Substitutions in a nanobody against a DUF5071 domain-containing protein

The target was a DUF5071 domain-containing protein from Pseudomonadota.

Target sequence: MRSDLAALLPKDKMDTERAKAIIALNHAEVEPLLPALLEWMQDINWPVAQVLQPFLARVGRPLAPHVRNVLETDDDVWKGWVLRHIVAESPELQAMLGGDIERLANHPTPGERAEELDILAKELLA

Starting nanobody, numbered sequentially along the chain: QVQLVESGGGLVQAGGSLRLSCAASGFIFEIFPMYWYRQAPGKEREWVAAIGPVFGTTRYADSVKGRFTISRDNAKNTVYLQMNSLKPEDTAVYYCNVQVYGGYGSVDNYWGQGTQVTVSA

The two are predicted to dock like this:
């Protein structure tokens, strides 16, 4: 694990140059950063989120435990961005997170229902 | 080698407060989420709180919301749990936890030794 990983993270939502540099790295070097990179997906409209989204959608299996952690939060908007823009575009994540998607479809919290995550989860299961 | 050392536990009366600390070393602290768990006698270990590395986004188990506050100080490699309005049912050993990349799409869980919190009626 390289010692300069923290310095690679974007400094703010407008720091697309650091985001571009991260996605150009070897995937194994990026894997330690995946939980931090998912925090930049809290608003898909951020310029950094736009740069990171296509890369994160292609990561696959290494992202699954970190997406699961997002789904366990009460930040239902963040869950929605991650489901719609990462999980929905990744058959591998959909397969690995099947149980989590079924829980959303069948046993949503009130906040998850308000963000229509149960509807989205049912579409992913179809 | 990852090390997590909890401190700040003790005996307190119901309604009281305690502040737990977890000193972390052996990994790049500022890029990982940090967690608190607890385990009451005869019970399974249960999640209590989490804090993210970038924005400090916090989340809490329903049983502690409004009473407990998780925070982190990246300069000191330390995560905290401020526990207010303590109840006897909060009595447990409290553990700090981090999930660090384990290779092949997996994460390794690391735990501290725990710190005892006892809340008397």
């Amino acid at each position: 694990m390289r010692s300069d990983l923290a310095a690679l993270l974007p400094k703010d939502k407008m720091d697309t140059e650091r985001a571009k540099a991260i996605i150009a790295l070897n995937h194994a070097e990026v894997e330690p950063l995946l939980p931090a990179l998912l925090e930049w997906m809290q608003d898909i409209n951020w310029p950094v989120a736009q740069v990171l989204q296509p890369f994160l959608a292609r990561v696959g299996r290494p992202l699954a435990p970190h997406v699961r952690n997002v789904l366990e939060t009460d930040d239902d908007v963040w869950k929605g961005w991650v489901l719609r823009h990462i999980v929905a575009e990744s058959p591998e994540l959909q397969a690995m997170l099947g149980g989590d998607i079924e829980r959303l479809a069948n046993h949503p919290t009130p906040g998850e229902r308000a963000e229509e995550l149960d509807i989205l989860a049912k579409e992913l299961l179809a | 080698q990852v090390q997590l050392v909890e401190s700040g536990g003790g005996l307190v009366q119901a309604g009281g407060s305690l502040r737990l600390s977890c000193a972390a070393s052996g990994f790049i602290f500022e890029i990982f989420p940090m967690y608190w768990y607890r385990q009451a006698p005869g019970k399974e270990r249960e999640w209590v709180a989490a804090i993210g590395p970038v924005f400090g986004t916090t989340r809490y188990a329903d049983s502690v919301k409004g009473r407990f506050t998780i925070s982190r100080d990246n300069a000191k490699n330390t995560v905290y749990l401020q526990m207010n309005s303590l109840k006897p049912e909060d009595t447990a050993v409290y553990y700090c936890n981090v999930q660090v990349y384990g290779g092949y799409g997996s994460v390794d869980n690391y735990w501290g030794q725990g710190t005892q919190v006892t809340v008397s009626a």

Every structure and outcome here is a computed prediction, not a laboratory measurement.

The first candidate carried E30F and V54L, and its predicted binding strength was far lower than that of the starting design, which remained the reference. Binder E30 in CDR1 had rested against target A6, while V54 in CDR2 sat among target A36, E39 and W40, with a backbone hydrogen bond to E39. The variant could not be placed reliably on the target, so crowding by the larger side chains was only a possibility.

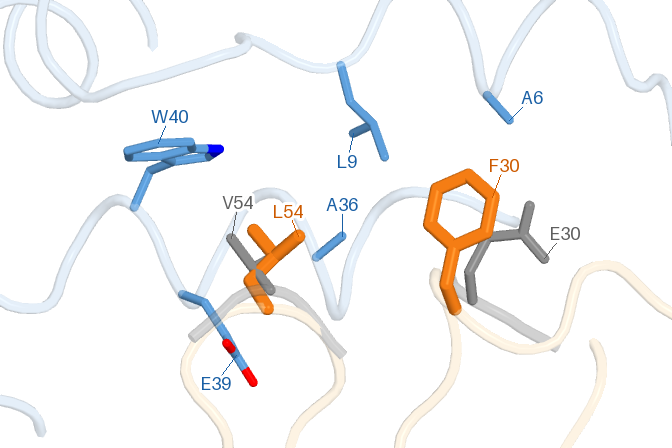
V54L and E30F, with old side chains gray, new ones orange, and target A6, A36, E39 and W40 blue. Dashes in these pictures mark polar contacts in a single prediction; some don't hold up in repeat predictions, and the text doesn't count them.

With F32Y and F55S, predicted engagement with the target faded sharply. Binder F32 had touched target M1, and F55 had lain against target E39, W40 and W46. No dependable bound arrangement emerged. Serine would cover little of the tryptophans' nonpolar surface, though the hydroxyl added at binder position 32 may also have mattered.

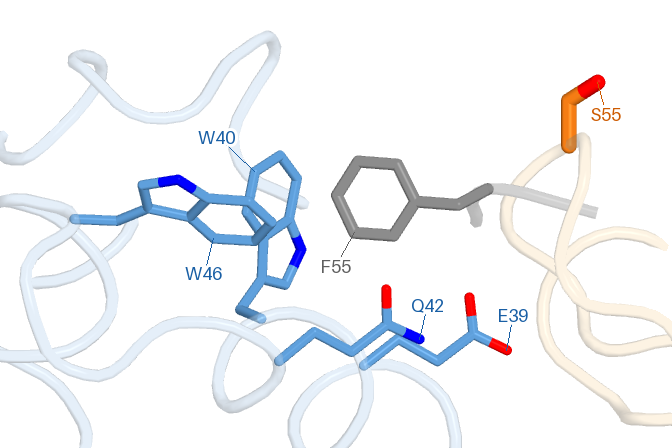
F55S, laid onto the reference pose, with target E39, W40, Q42 and W46.

The next candidate paired F32Y with F55D, and the modelled interaction suffered greatly. Again there was no trustworthy pose. Aspartate would bring negative charge near target E39 while removing a ring from beside the tryptophans, but because F32Y recurred, position 55 could not take the blame alone.

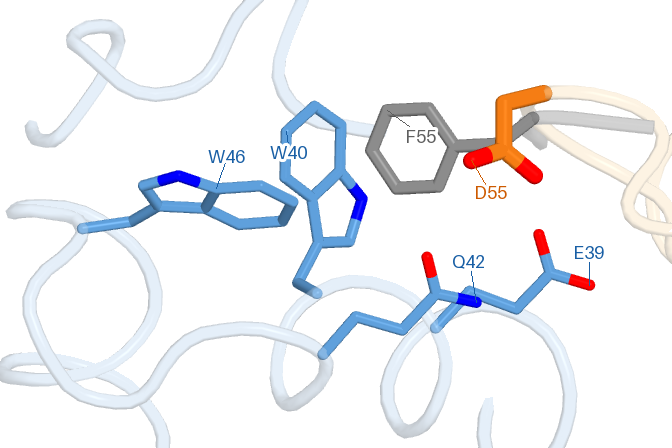
F55D, laid onto the reference pose, beside target E39, W40 and W46.

For I28E with F55K, computed binding strength fell far below the reference. Binder I28 had nestled against target M1, S3 and L5, and the variant's placement was uncertain. Lysine might have complemented target E39, yet both substitutions put charges where hydrophobic side chains had been, plausibly at a cost in packing.

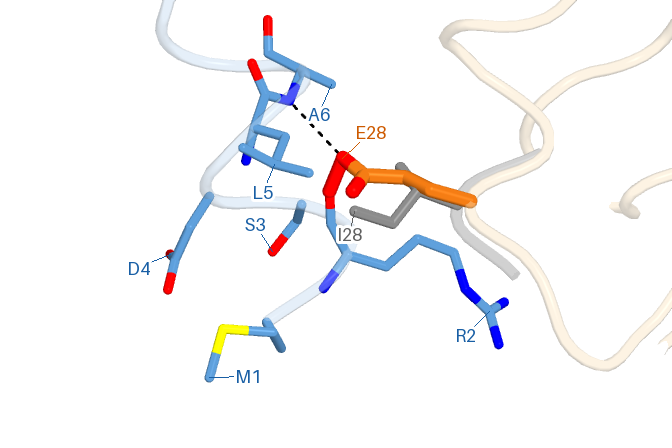
I28E near target M1, S3 and L5.

G52Q and S106D came next, and predicted engagement intensified. Binder G52 had only grazed target E39, whereas glutamine lay against both E39 and W78. In CDR3, S106 had lacked a steady partner, and aspartate formed a salt bridge with target R61. Filling unused space or pairing charges could each have helped, and both substitutions entered the new reference.

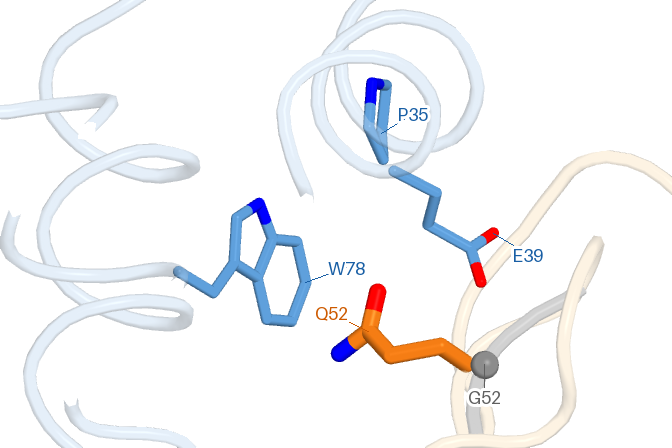
G52Q with target P35, E39 and W78.

When Q52Y and V107Y were introduced, the predicted interaction suffered badly. Binder Y52 kept target E39 and W78 and added T73. V107 had just brushed target H66, while tyrosine met P35 and H66 and hydrogen-bonded to the E31 backbone. Elsewhere, binder I28 and F32 changed partners and T57 lost its hydrogen bond to target Q42. The bulky rings may have won local contacts by disturbing the wider fit.

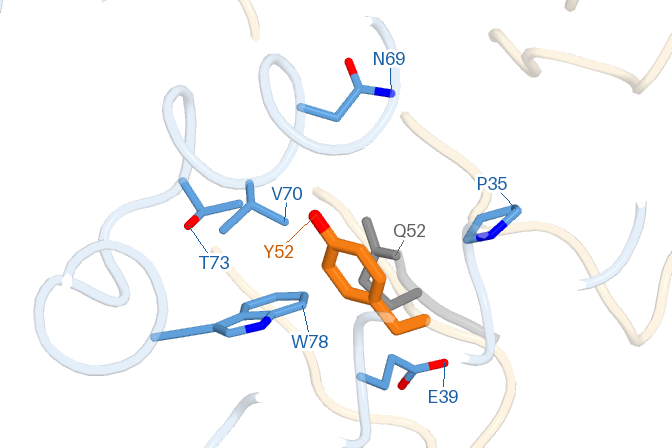
Q52Y among target E39, T73 and W78.

Predicted binding strength for the candidate with F55L and G103M was higher than for the reference. Binder L55 gave up target Q42 but preserved the contacts with E39, W40 and W46, including the backbone hydrogen bond to E39, and binder G56 gained its own backbone bond to that glutamate. G103 had scarcely reached target E31, whereas methionine settled against A28 and E29. Position 55 apparently did not need an aromatic ring. The contributions could not be separated, and both substitutions were carried forward.

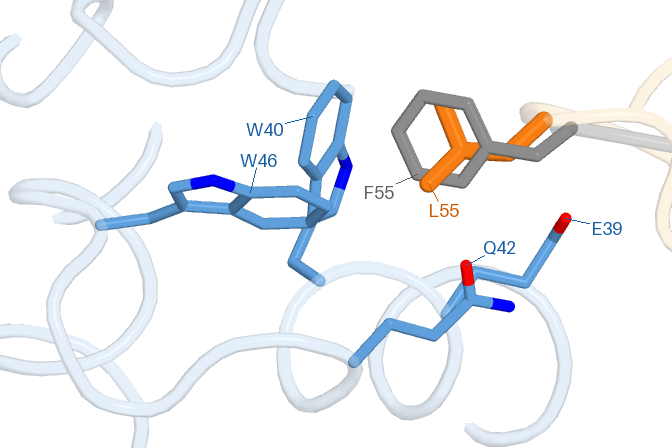
F55L beside target E39, W40, Q42 and W46.

With Y101N and Y104H, engagement was expected to fade steeply. Binder Y101 had leaned on target H66, and asparagine instead hydrogen-bonded to H66 and the E31 backbone. Y104 had contacted target A28 and made a backbone hydrogen bond to E31, but histidine merely skimmed R61. Despite gains elsewhere in CDR3, CDR2 lost contacts, including the salt bridge from binder R59 to target E72. New hydrogen bonds seemingly did not make up for the tyrosines' packing.

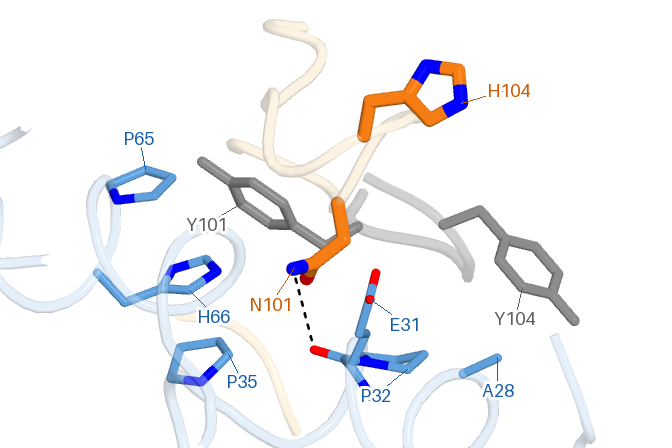
Y101N and Y104H with target A28, E31 and H66.

Another candidate combined I28P and R59H, and its computed interaction suffered heavily. Proline met target R2 in place of S3 and L5. Histidine touched target T73, D75 and W78 and hydrogen-bonded to D74, but the salt bridge to E72 was gone, as might be expected of a shorter, mostly neutral side chain. Binder I31 also lost target L33, so either loop could have been responsible.

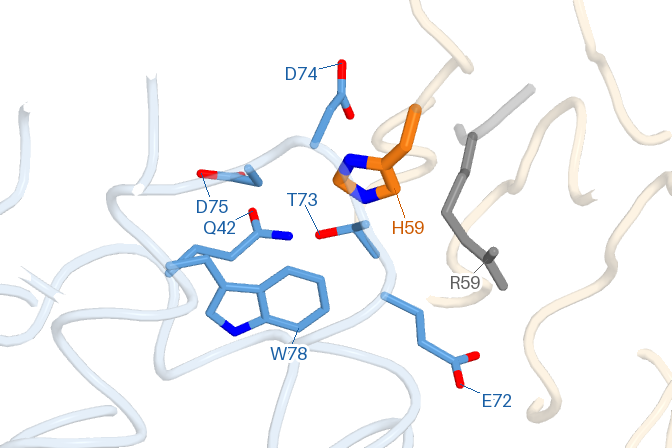
R59H near target E72, T73, D74, D75 and W78.

For R59E with Y101F, predicted binding strength was much lower than for the reference. No reliable complex was obtained. Glutamate would face its former partner, target E72, with like charge in an acidic stretch, making repulsion a reasonable inference. The effect of removing the tyrosine hydroxyl near target H66 was not isolated.

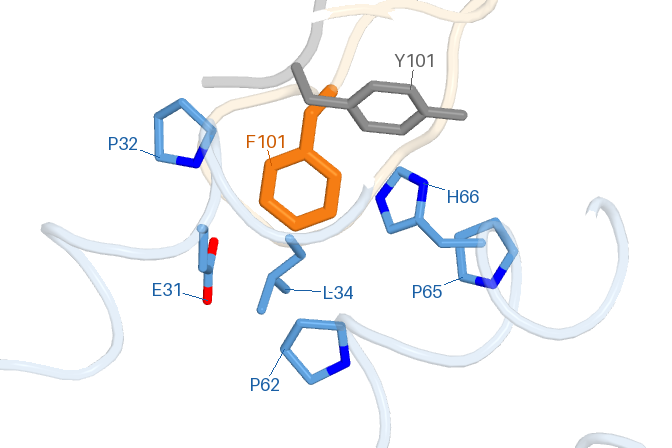
Y101F with target E31, P65 and H66.

I28T and M103Y followed, and modelled engagement faded markedly. Binder Y103 retained target A28 and E29, added M1 and P32, and hydrogen-bonded to the R2 backbone. Threonine, however, surrendered isoleucine's hold on target S3 and L5 and hardly reached A6, and binder P53 lost target E39. Those losses may have outweighed the tyrosine's broader reach, or the ring itself may have strained the fit.

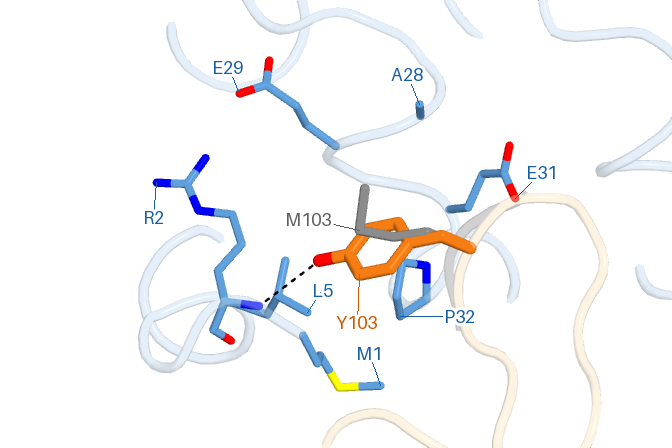
M103Y among target M1, R2, A28, E29 and P32.

With E30I and P53N, the predicted interaction suffered severely. Binder E30 had adjoined target A6, and P53 had fitted against A36 and E39. The variant had no credible placement to explain the result, although replacing rigid proline could have loosened the loop that presented backbone hydrogen bonds to target E39.

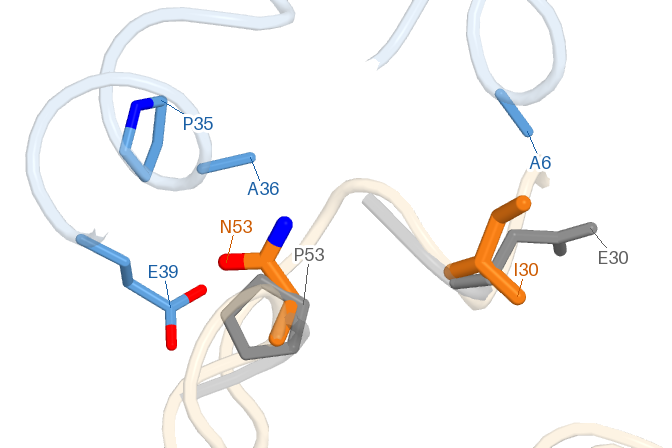
P53N and E30I, laid onto the reference pose, with target A6, A36 and E39.

The candidate bearing F32M and M103A had a computed binding strength far below the reference. Binder F32 had by now been resting on target P32, and M103 on A28 and E29. The new contacts could not be established, but losing a ring and shortening a long side chain presumably left less surface for packing.

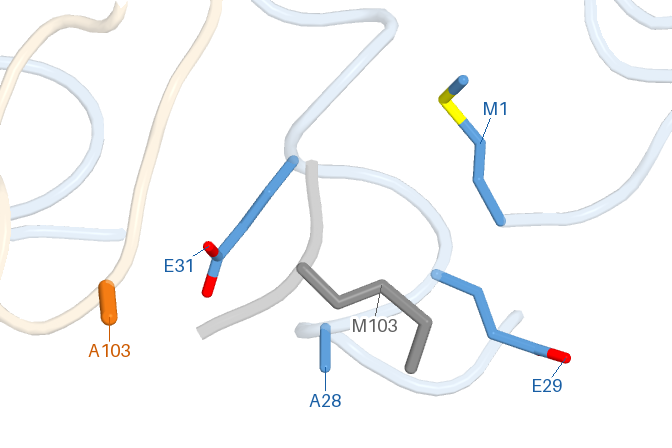
M103A, laid onto the reference pose, near target A28 and E29.

With I31L and Y104F, predicted engagement faded greatly. Binder I31 had occupied a hydrophobic patch formed by target L5, A6, P32 and L33, while Y104 had met A28 and E31. No convincing pose was found, leaving the cause open. Isoleucine's branching or tyrosine's hydroxyl may have mattered, however conservative the substitutions looked.

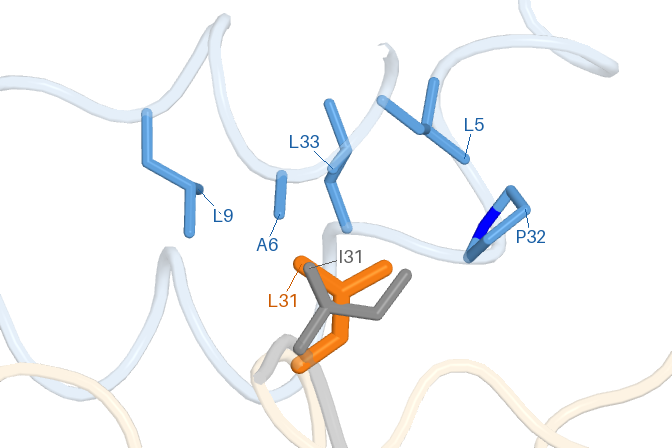
I31L among target L5, A6, P32 and L33.

Q99E and N109D were then made in CDR3, and the modelled interaction benefited. Neither position touched the target steadily before or after, so the contacts did not explain the gain. Turning amides into acids might have altered loop shape or longer-range electrostatics. Both substitutions were kept.

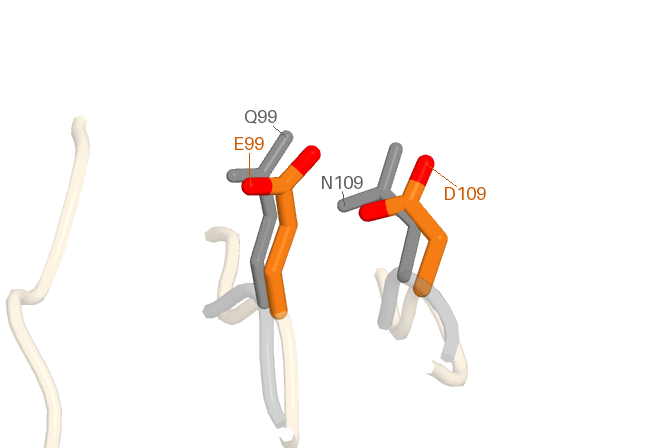
Q99E and N109D, with no target residue close enough to be drawn.

That candidate was the best overall. It carried G52Q, F55L, Q99E, G103M, S106D and N109D, and was predicted to bind far better than the starting design.

Final sequence: QVQLVESGGGLVQAGGSLRLSCAASGFIFEIFPMYWYRQAPGKEREWVAAIQPVLGTTRYADSVKGRFTISRDNAKNTVYLQMNSLKPEDTAVYYCNVEVYGMYGDVDDYWGQGTQVTVSA

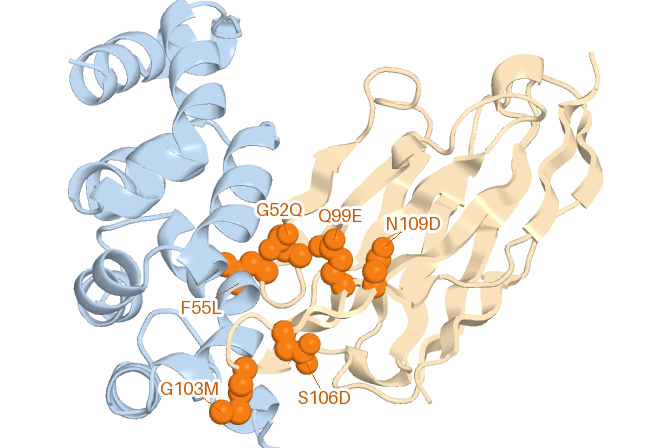
The whole final complex, with the target pale blue, the binder pale orange, and side chains that differ from the start as orange spheres.

For this target, the predictions favored hydrophobic side chains in CDR1, with binder I28, I31 and F32 covering the surface around target L5, P32 and L33. In CDR2 they favored glutamine at 52 beside target W78, compact P53 and V54 against target A36 and E39, and a sizeable nonpolar residue such as leucine at 55 against target W40 and W46. The backbone of binder residues 54 to 56 hydrogen-bonded to target E39, and binder T57 to target Q42, while positive R59 and framework K65 paired with target E72 and D74.

In CDR3, the favored combination placed Y101 on target H66 and M103 and Y104 around target A28. It also had acids at 99, 106 and 109, although none held a steady target contact in the final complex. The predictions disfavored candidates with polar or charged residues at binder 28 or 55, without arginine at 59, or with tyrosine at 52, 103 or 107, even when local contacts increased. Because the substitutions always came in pairs, these preferences were firmer for the combinations than for any single position.